Side-chain swaps in an antibody Fv against ribosomal protein eL18

The target was large ribosomal subunit protein eL18 from Methanothermobacter thermautotrophicus.

Target sequence: MVRKITKTNPNLIKLIRNLRKKSSQEGAAIWKDVARRLERPTRNRAAVNISKINRHSDEDETVLVPGKVLGSGNLDHRVQVVALSFSQTARDKIERAGGECLTLGKIVEENPAIKNIKIIE

Starting Fv, numbered sequentially along each chain: VH: QVQLVQSGAEVKKPGASVKVSCKASGYFMTYAKINWVRQAPGQGLEWMGWIHLQSGITDYAQKVQGRVTMTADTSTSTAYMDLRSLRSDDTAVYYCARFPFGPLGPEGAVWGQGTTVTVSS VL: DIVMTQTPLSLSVTPGQPASISCKSSQSLLLSNGKNLLYWYLQKPGQPPQLLIYEVSKRFSGVPDRFSGSGSGTDFTLKISRVEAEDVGIYYCMQDFTLPPTFGQGTKVEIK

Folding the sequences together gives this model.
Amino acid sequence: MVRKITKTNPNLIKLIRNLRKKSSQEGAAIWKDVARRLERPTRNRAAVNISKINRHSDEDETVLVPGKVLGSGNLDHRVQVVALSFSQTARDKIERAGGECLTLGKIVEENPAIKNIKIIE
Amino acid sequence: QVQLVQSGAEVKKPGASVKVSCKASGYFMTYAKINWVRQAPGQGLEWMGWIHLQSGITDYAQKVQGRVTMTADTSTSTAYMDLRSLRSDDTAVYYCARFPFGPLGPEGAVWGQGTTVTVSS
Amino acid sequence: DIVMTQTPLSLSVTPGQPASISCKSSQSLLLSNGKNLLYWYLQKPGQPPQLLIYEVSKRFSGVPDRFSGSGSGTDFTLKISRVEAEDVGIYYCMQDFTLPPTFGQGTKVEIK
């Protein structure tokens, strides 16, 4: 079942379209799955705190949040985090733990081949 | 096509300081965590610390804590390592490197060409 | 700090013969997800280190299949099935499991 996109944000619509293109180009279903999750109404889009990332990730994993990463909680290990956006507190905590923060916008812009991604929402 | 290009060789006297540059280009290098590693003549590799290019957040090795300052210029994607109060045992080749961690994994792993710093009276 | 111990520290090998380098860590490098964060680098004369093997056994792009890695936990091995002249240099194991990242002492591989 295809959900109707009802958002007026042209940047989000473009992002969703480009994620589906990336999925097709790479044969990687993960990007289509992420696009589907971003098509949800804003109230249903993921908002994930650092504490949840800490509980559901291991050292050196790459995790993807199809929404915003929020700064509540502690991160006690290194993880790479991909998300729609980050609060400043969340970015600081991820980077101080030795990881990197990437936005989905940058992923589609630079189109890297990223593998072994775990979705957290 | 990730690349790290370092500044040229330096000759210094004890008590002086040196500032080595490391310019990053390629996929996600503007968001990279850059490690600094040195190698004294005939010796192994010694980690000195890291810096996140985007935020300037750092972590330093205990041995050089208090003598090293790592900074970043986000407009040029350039990391700097400033080592002060130089001693003869600081003579080494200084490398900047991105380790095989991050969204590109091993594909983002790269070392600069090295900068020889000689400290002699 | 995790201490990385390589043996031997030096190898002199006739071209075409195999070589084997051991790396032992003072702590397990095994994550709960089954990964071991152990890496092998080759530093050729006058060059920066270059990645050969990541996560114990995975060859980096462009690395010949004569290079292989094995091991788990605290004991790891790099093997070269047939040493060639271009394989000369110093081999390092590295852990990136905990800060600070640490390297073995290096194993110098020479021909003859």
């Amino acid at each position: 079942m295809v959900r109707k996109i009802t958002k007026t944000n042209p940047n989000l619509i473009k992002l969703i379209r480009n994620l589906r293109k990336k999925s097709s180009q790479e044969g990687a279903a993960i990007w289509k799955d992420v696009a589907r999750r971003l098509e949800r109404p804003t109230r249903n889009r993921a908002a994930v705190n650092i504490s949840k990332i800490n509980r559901h990730s291991d050292e050196d994993e790459t995790v993807l949040v199809p929404g915003k990463v929020l700064g509540s909680g502690n991160l006690d290990h290194r993880v790479q985090v991909v998300a729609l956006s980050f609060s400043q507190t969340a970015r600081d905590k991820i980077e101080r733990a030795g990881g990197e923060c990437l936005t989905l916008g940058k992923i589609v812009e630079e189109n890297p081949a990223i593998k072994n991604i775990k979705i957290i929402e | 096509q990730v690349q790290l290009v370092q500044s040229g060789a330096e000759v210094k006297k004890p008590g002086a300081s040196v500032k080595v540059s490391c310019k990053a280009s390629g996929y996600f290098m503007t968001y990279a965590k850059i490690n600094w590693v040195r190698q004294a003549p005939g010796q192994g590799l010694e980690w000195m610390g890291w810096i996140h290019l985007q935020s300037g957040i750092t972590d330093y090795a205990q041995k050089v804590q208090g003598r090293v300052t790592m900074t970043a210029d986000t407009s040029t994607s350039t990391a700097y390592m400033d080592l002060r109060s130089l001693r003869s045992d600081d003579t080494a080749v200084y490398y900047c490197a991105r380790f095989p961690f991050g969204p590109l994994g091993p594909e983002g792993a790269v070392w600069g060409q090295g900068t020889t710093v000689t400290v002699s009276s | 700090d995790i201490v990385m111990t390589q043996t031997p520290l030096s190898l002199s090998v006739t071209p075409g013969q195999p070589a084997s380098i051991s790396c032992k860590s003072s702590q397990s490098l095994l994550l709960s997800n089954g990964k071991n964060l152990l890496y092998w680098y080759l530093q050729k004369p006058g060059q920066p280190p270059q990645l050969l093997i990541y996560e114990v056994s995975k060859r980096f792009s462009g690395v010949p299949d004569r290079f292989s890695g094995s091991g788990s936990g605290t004991d790891f091995t790099l093997k070269i099935s047939r040493v060639e002249a271009e394989d000369v240099g110093i081999y390092y194991c590295m852990q990136d499991f905990t800060l600070p990242p640490t390297f073995g002492q290096g194993t110098k591989v020479e021909i003859k």

All structures and binding effects described here were computed, not measured.

The first step, VH Y31D/F101H in CDR-H1 and CDR-H3, ranked worse than the starting design and was dropped. VH Asp31 still touched target Lys106, as the tyrosine had, and also reached Leu102. VH Phe101 had rested against target Asp60, Arg78 and Gln80, whereas histidine hydrogen-bonded to Asp60 and Arg78 but left Gln80. The new polar bonds may not have repaid the lost aromatic surface, although neither swap could be blamed alone.

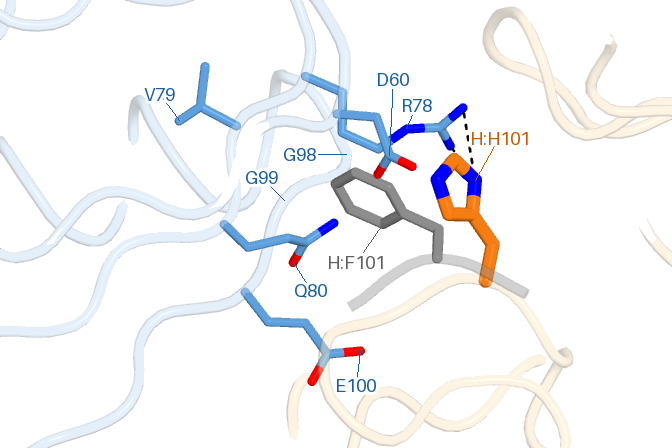
VH F101H, with the old side chain in gray, the new one in orange and target residues including Asp60, Arg78 and Gln80 in blue. In every panel, a dashed line is a polar contact in that particular model; the text goes by what most predictions agree on, which may be fewer bonds.

With VH F28H in CDR-H1, the design ranked about the same, so the phenylalanine stayed. It had lain against target Leu102, Lys106, Ile107, Glu110 and Pro112. Histidine kept only Glu110 and Pro112 while adding a hydrogen bond to Glu110, which suggested either an even trade or that the hydrophobic contacts were worth little.

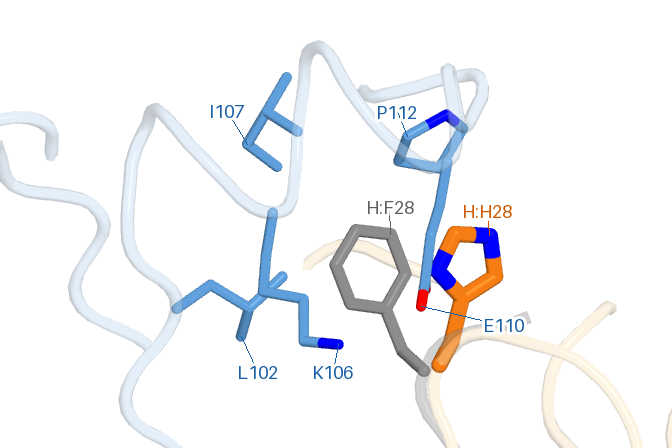
VH F28H beside target Leu102, Lys106, Ile107, Glu110 and Pro112.

The paired swap VH G102N/VL L31R was predicted to improve binding greatly and became the running best. In CDR-L1, VL Leu31 had simply touched target Glu59; arginine kept that contact and formed salt bridges with Glu59 and Asp60, despite approaching the like-charged target Arg78. In CDR-H3, VH Asn102 only grazed target Gln80 and Glu100, as glycine had. Charge pairing offered the clearest explanation, but this step did not separate the swaps.

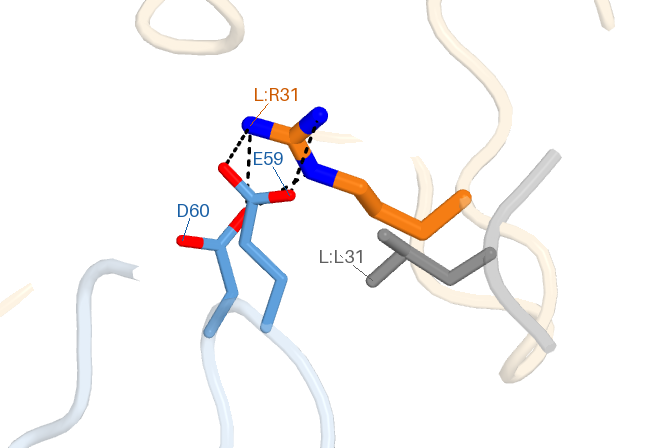
VL L31R with target Glu59 and Asp60.

VL R31Y ranked worse than the running best, and arginine was retained. Tyrosine lay against target Glu59 and Asp60 but could not form salt bridges, and VL Asn33 lost its hydrogen bond to the Glu59 backbone. This acidic loop appeared to reward positive charge more than bulk.

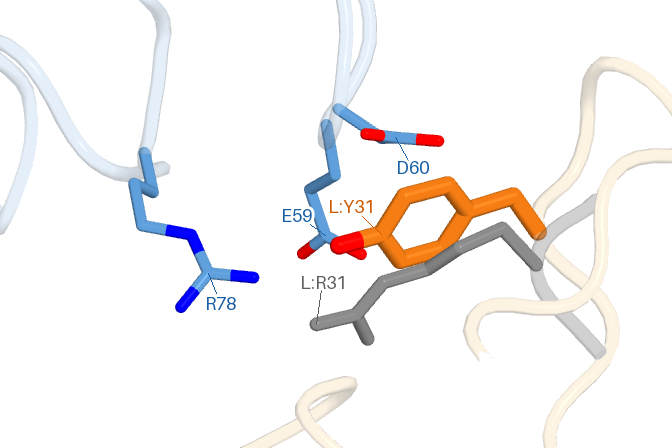
VL R31Y near target Glu59, Asp60 and Arg78.

The reversion VH N102G was predicted to impair binding and was not kept. Neither residue made much contact: asparagine skimmed target Gln80 and Glu100, and glycine Thr62 and Gln80. The neighboring VH Phe101, however, lost a backbone hydrogen bond to target Gln80. Asparagine therefore contributed in its own right, perhaps by steadying CDR-H3 better than flexible glycine could.

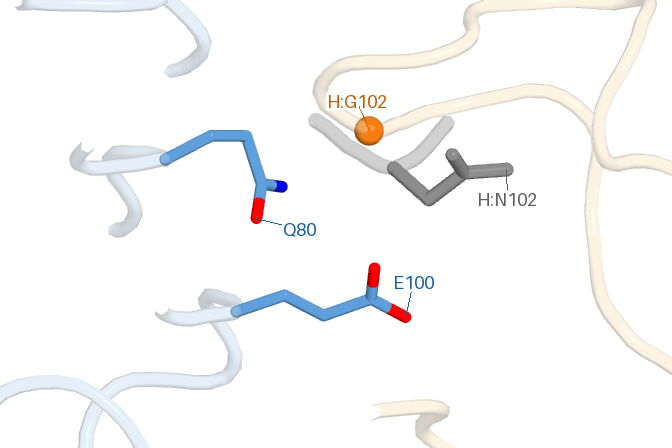
VH N102G with target Gln80 and Glu100.

VH F28R left the ranking essentially unchanged and was set aside. The ring's contacts in the running best, with target Leu102 and Glu110, gave way to a backbone hydrogen bond with target Lys106. Tolerance of so different a side chain implied that little depended on the ring.

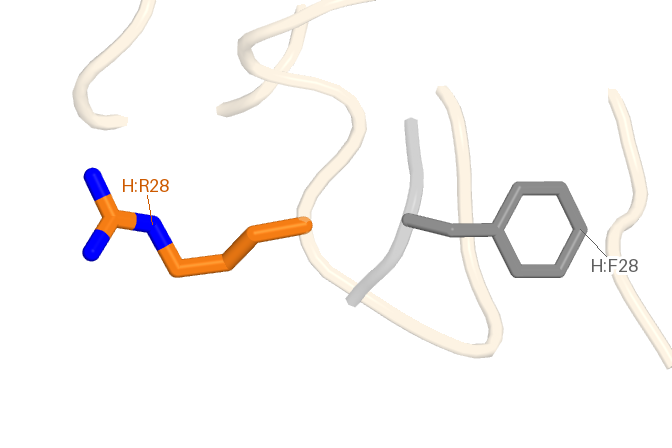
VH F28R, with the old binder laid onto the new pose and no target residue near enough to be drawn.

In CDR-H2, VH H52Y ranked slightly better and was carried forward. Histidine had touched target Glu95 and hydrogen-bonded to its backbone. Tyrosine preserved those interactions, added hydrogen bonds to the backbone of target Gly98 and Gly99, and settled against Gly99. Glycines leave the main chain accessible, and the larger ring plausibly fitted this loop a little more closely.

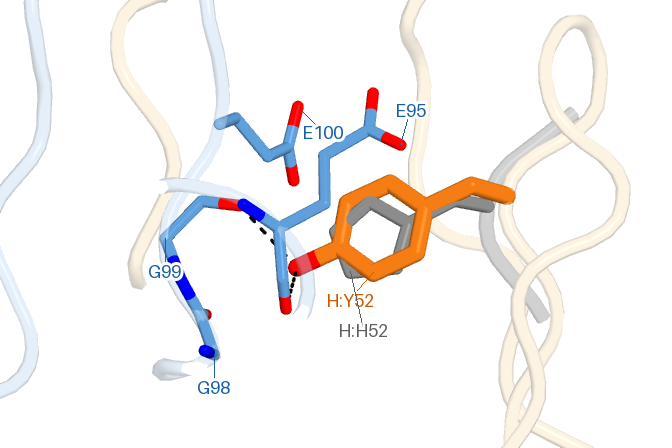
VH H52Y alongside target Glu95, Gly98, Gly99 and Glu100.

The next step, VH P103S/G108N in CDR-H3, made no appreciable difference to the ranking, and neither swap was adopted. VH Pro103 had contacted target Gln80, Glu100 and Leu102; serine gave up Gln80 but hydrogen-bonded to Glu100, possibly an even exchange. VH position 108 had no stable contact with the target as either glycine or asparagine.

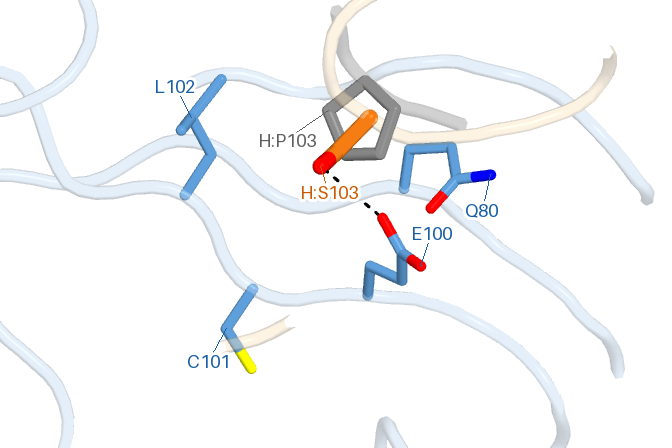
VH P103S with target Gln80, Glu100, Cys101 and Leu102.

VH P103I ranked level with the running best, which kept its proline. Isoleucine retained the proline's partners, reached target Val82 and made a backbone hydrogen bond to target Glu100. Meanwhile the adjacent VH Leu104 lost touch with target Leu102 and Pro112, so gains at one loop position may have been cancelled at the next.

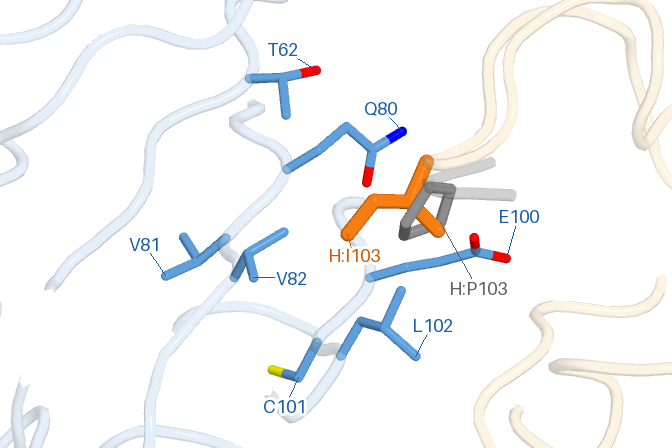
VH P103I among target residues including Gln80, Val82, Glu100 and Leu102.

VH K33P in CDR-H1 was predicted to impair binding severely and was discarded. Lysine had hydrogen-bonded to the backbone of target Gly98 and leaned against Glu100, while lying near the positive Arg78. Proline kept only the Glu100 contact. Losing the hydrogen bond probably outweighed any relief from repulsion, and proline may also have strained the binder's backbone.

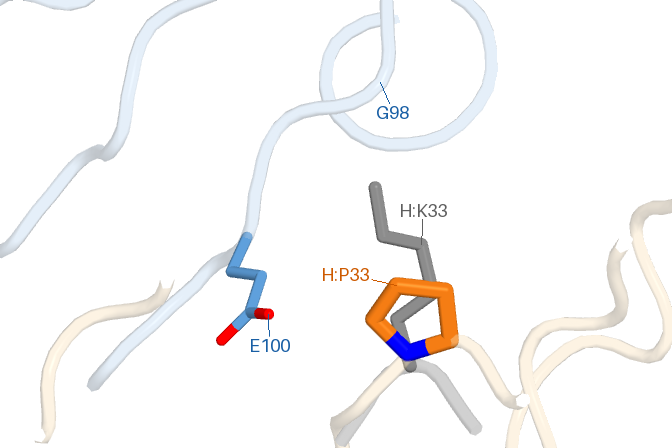
VH K33P next to target Gly98 and Glu100.

The combination VH S55K/R98H, spanning CDR-H2 and CDR-H3, ranked far worse and was rejected. Beforehand, VH Ser55 had hydrogen-bonded to target Glu95, and VH Arg98 had formed a salt bridge with target Glu100. The variant could not be placed reliably on the target, so its contacts were unknown. Disruption of either interaction, or both, could have been responsible.

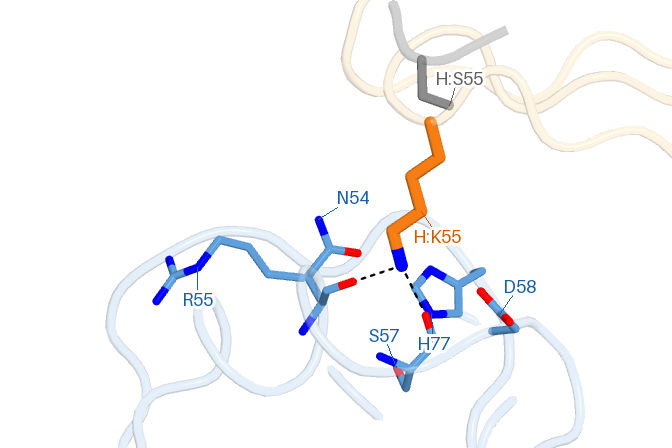
VH S55K, with the old binder laid onto the new pose and target Asn54, Arg55, Ser57, Asp58 and His77 drawn.

After VH Y52F the design ranked much as before, and tyrosine remained in place. Phenylalanine lost the hydrogen bonds to the target backbone but lay along target Glu95, Gly98, Gly99 and Glu100. The hydroxyl thus seemed dispensable, and the earlier slight gain over histidine more likely came from the ring's fit.

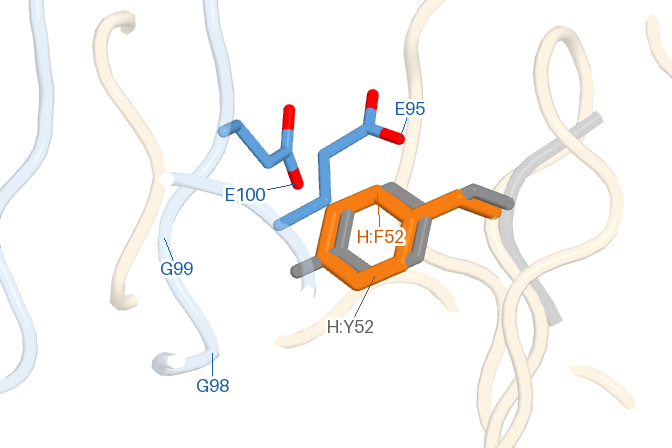
VH Y52F with target Glu95, Gly98, Gly99 and Glu100.

VH K33L ranked worse, leaving the running best unchanged. Leucine touched target Glu100 and made a backbone hydrogen bond with it but, like proline, lacked the lysine's bond to the target Gly98 backbone. That shared loss pointed to a role for the lysine's amino group, while the milder penalty fitted leucine being easier on the backbone than proline.

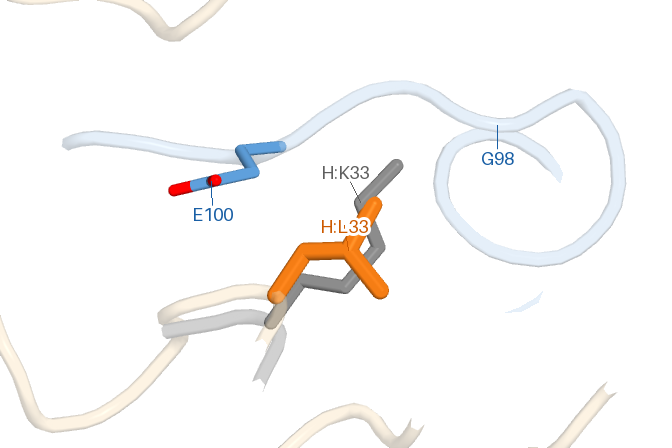
VH K33L beside target Gly98 and Glu100.

Predicted binding was about the same with VH F28Q, which was not taken up. Glutamine kept the backbone hydrogen bond to target Lys106 that phenylalanine made in the running best, but lost the ring's contact with that residue. Together with histidine and arginine, it indicated that side-chain identity mattered little here.

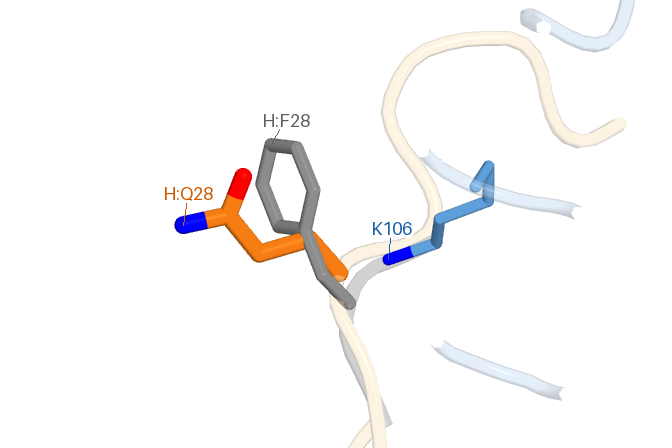
VH F28Q with target Lys106.

The reversion VL R31L ranked far worse, so arginine stayed. Leucine still touched target Glu59, but the salt bridges to Glu59 and Asp60 disappeared. Because VH Asn102 was still present, this step isolated the arginine and supported charge pairing as a major source of the earlier large gain.

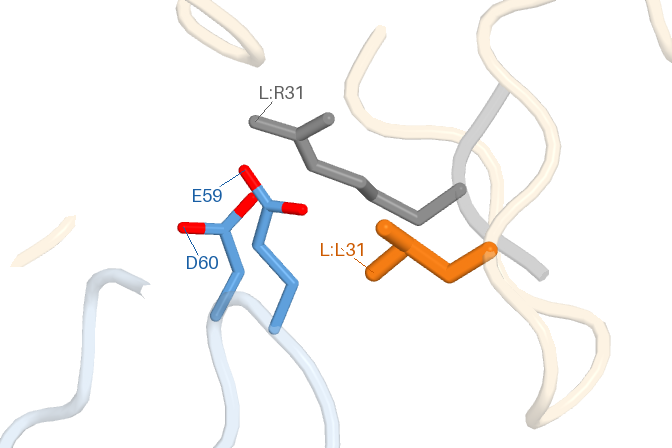
VL R31L near target Glu59 and Asp60.

VH G108K in CDR-H3 was predicted to improve binding and joined the running best. Where glycine had made no lasting contact, lysine formed a salt bridge with target Glu110; VH Tyr27 also gained contact with target Lys106. Since the shorter, neutral asparagine had not engaged the target from this position, both reach and charge probably counted.

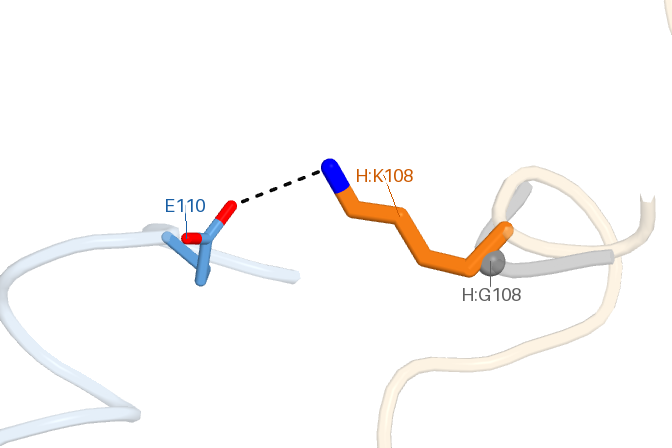
VH G108K with target Glu110.

VH P103I/VL R31L ranked slightly worse and was not retained. VH Ile103 added contacts with target Val81 and Val82 and a backbone hydrogen bond to Glu100, while VL Leu31 touched target Glu59 and Asp60 without salt bridges. The penalty was smaller than for VL R31L alone. Isoleucine may have compensated, but VH Lys108 was now present too, so the cause remained uncertain.

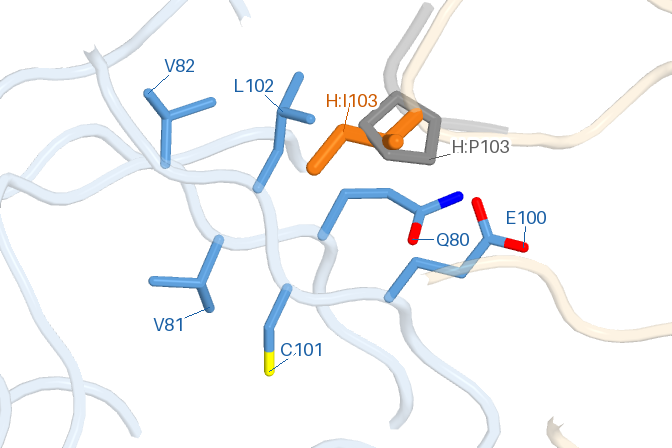
VH P103I with target Gln80, Val81, Val82, Glu100, Cys101 and Leu102.

The best design overall carried VH H52Y/G102N/G108K and VL L31R. It ranked far better than the start, and its interface was predicted with confidence.

Final sequence: VH: QVQLVQSGAEVKKPGASVKVSCKASGYFMTYAKINWVRQAPGQGLEWMGWIYLQSGITDYAQKVQGRVTMTADTSTSTAYMDLRSLRSDDTAVYYCARFPFNPLGPEKAVWGQGTTVTVSS VL: DIVMTQTPLSLSVTPGQPASISCKSSQSLLRSNGKNLLYWYLQKPGQPPQLLIYEVSKRFSGVPDRFSGSGSGTDFTLKISRVEAEDVGIYYCMQDFTLPPTFGQGTKVEIK

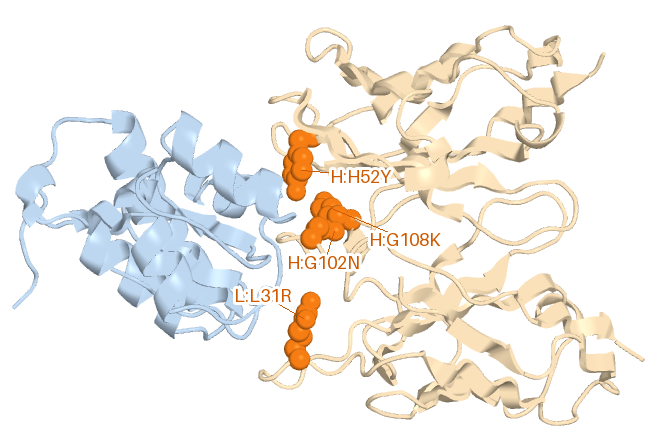
The whole final complex, with the target in pale blue, the binder in pale orange and side chains that differ from the start as orange spheres.

Taken together, the predictions favored long, positively charged side chains within reach of the target's acidic residues: above all VL Arg31 at target Glu59 and Asp60, and also VH Lys108 at target Glu110. They favored VH Lys33 as a hydrogen-bond donor to the target Gly98 backbone, and asparagine over glycine at VH 102, a preference that its direct contacts did not explain. At VH 52, tyrosine had a slight edge over histidine against target Glu95 and Gly99, and phenylalanine served about as well.

The modelled interface also retained VH Arg98 and VL Asp96 in salt bridges with target Glu100 and Arg78, respectively, VH Ser55 at target Glu95, and aromatic rings at VH 31 and 101. These VH residues were changed only in pairs and VL Asp96 not at all, so their individual worth was unresolved. VH 28 and 103 tolerated varied side chains without clear benefit. The predictions argued against uncharged replacements at VL 31 or VH 33, particularly proline at the latter, and against the pairs VH S55K/R98H and VH Y31D/F101H. They favored added positive charge only where it met an acidic partner.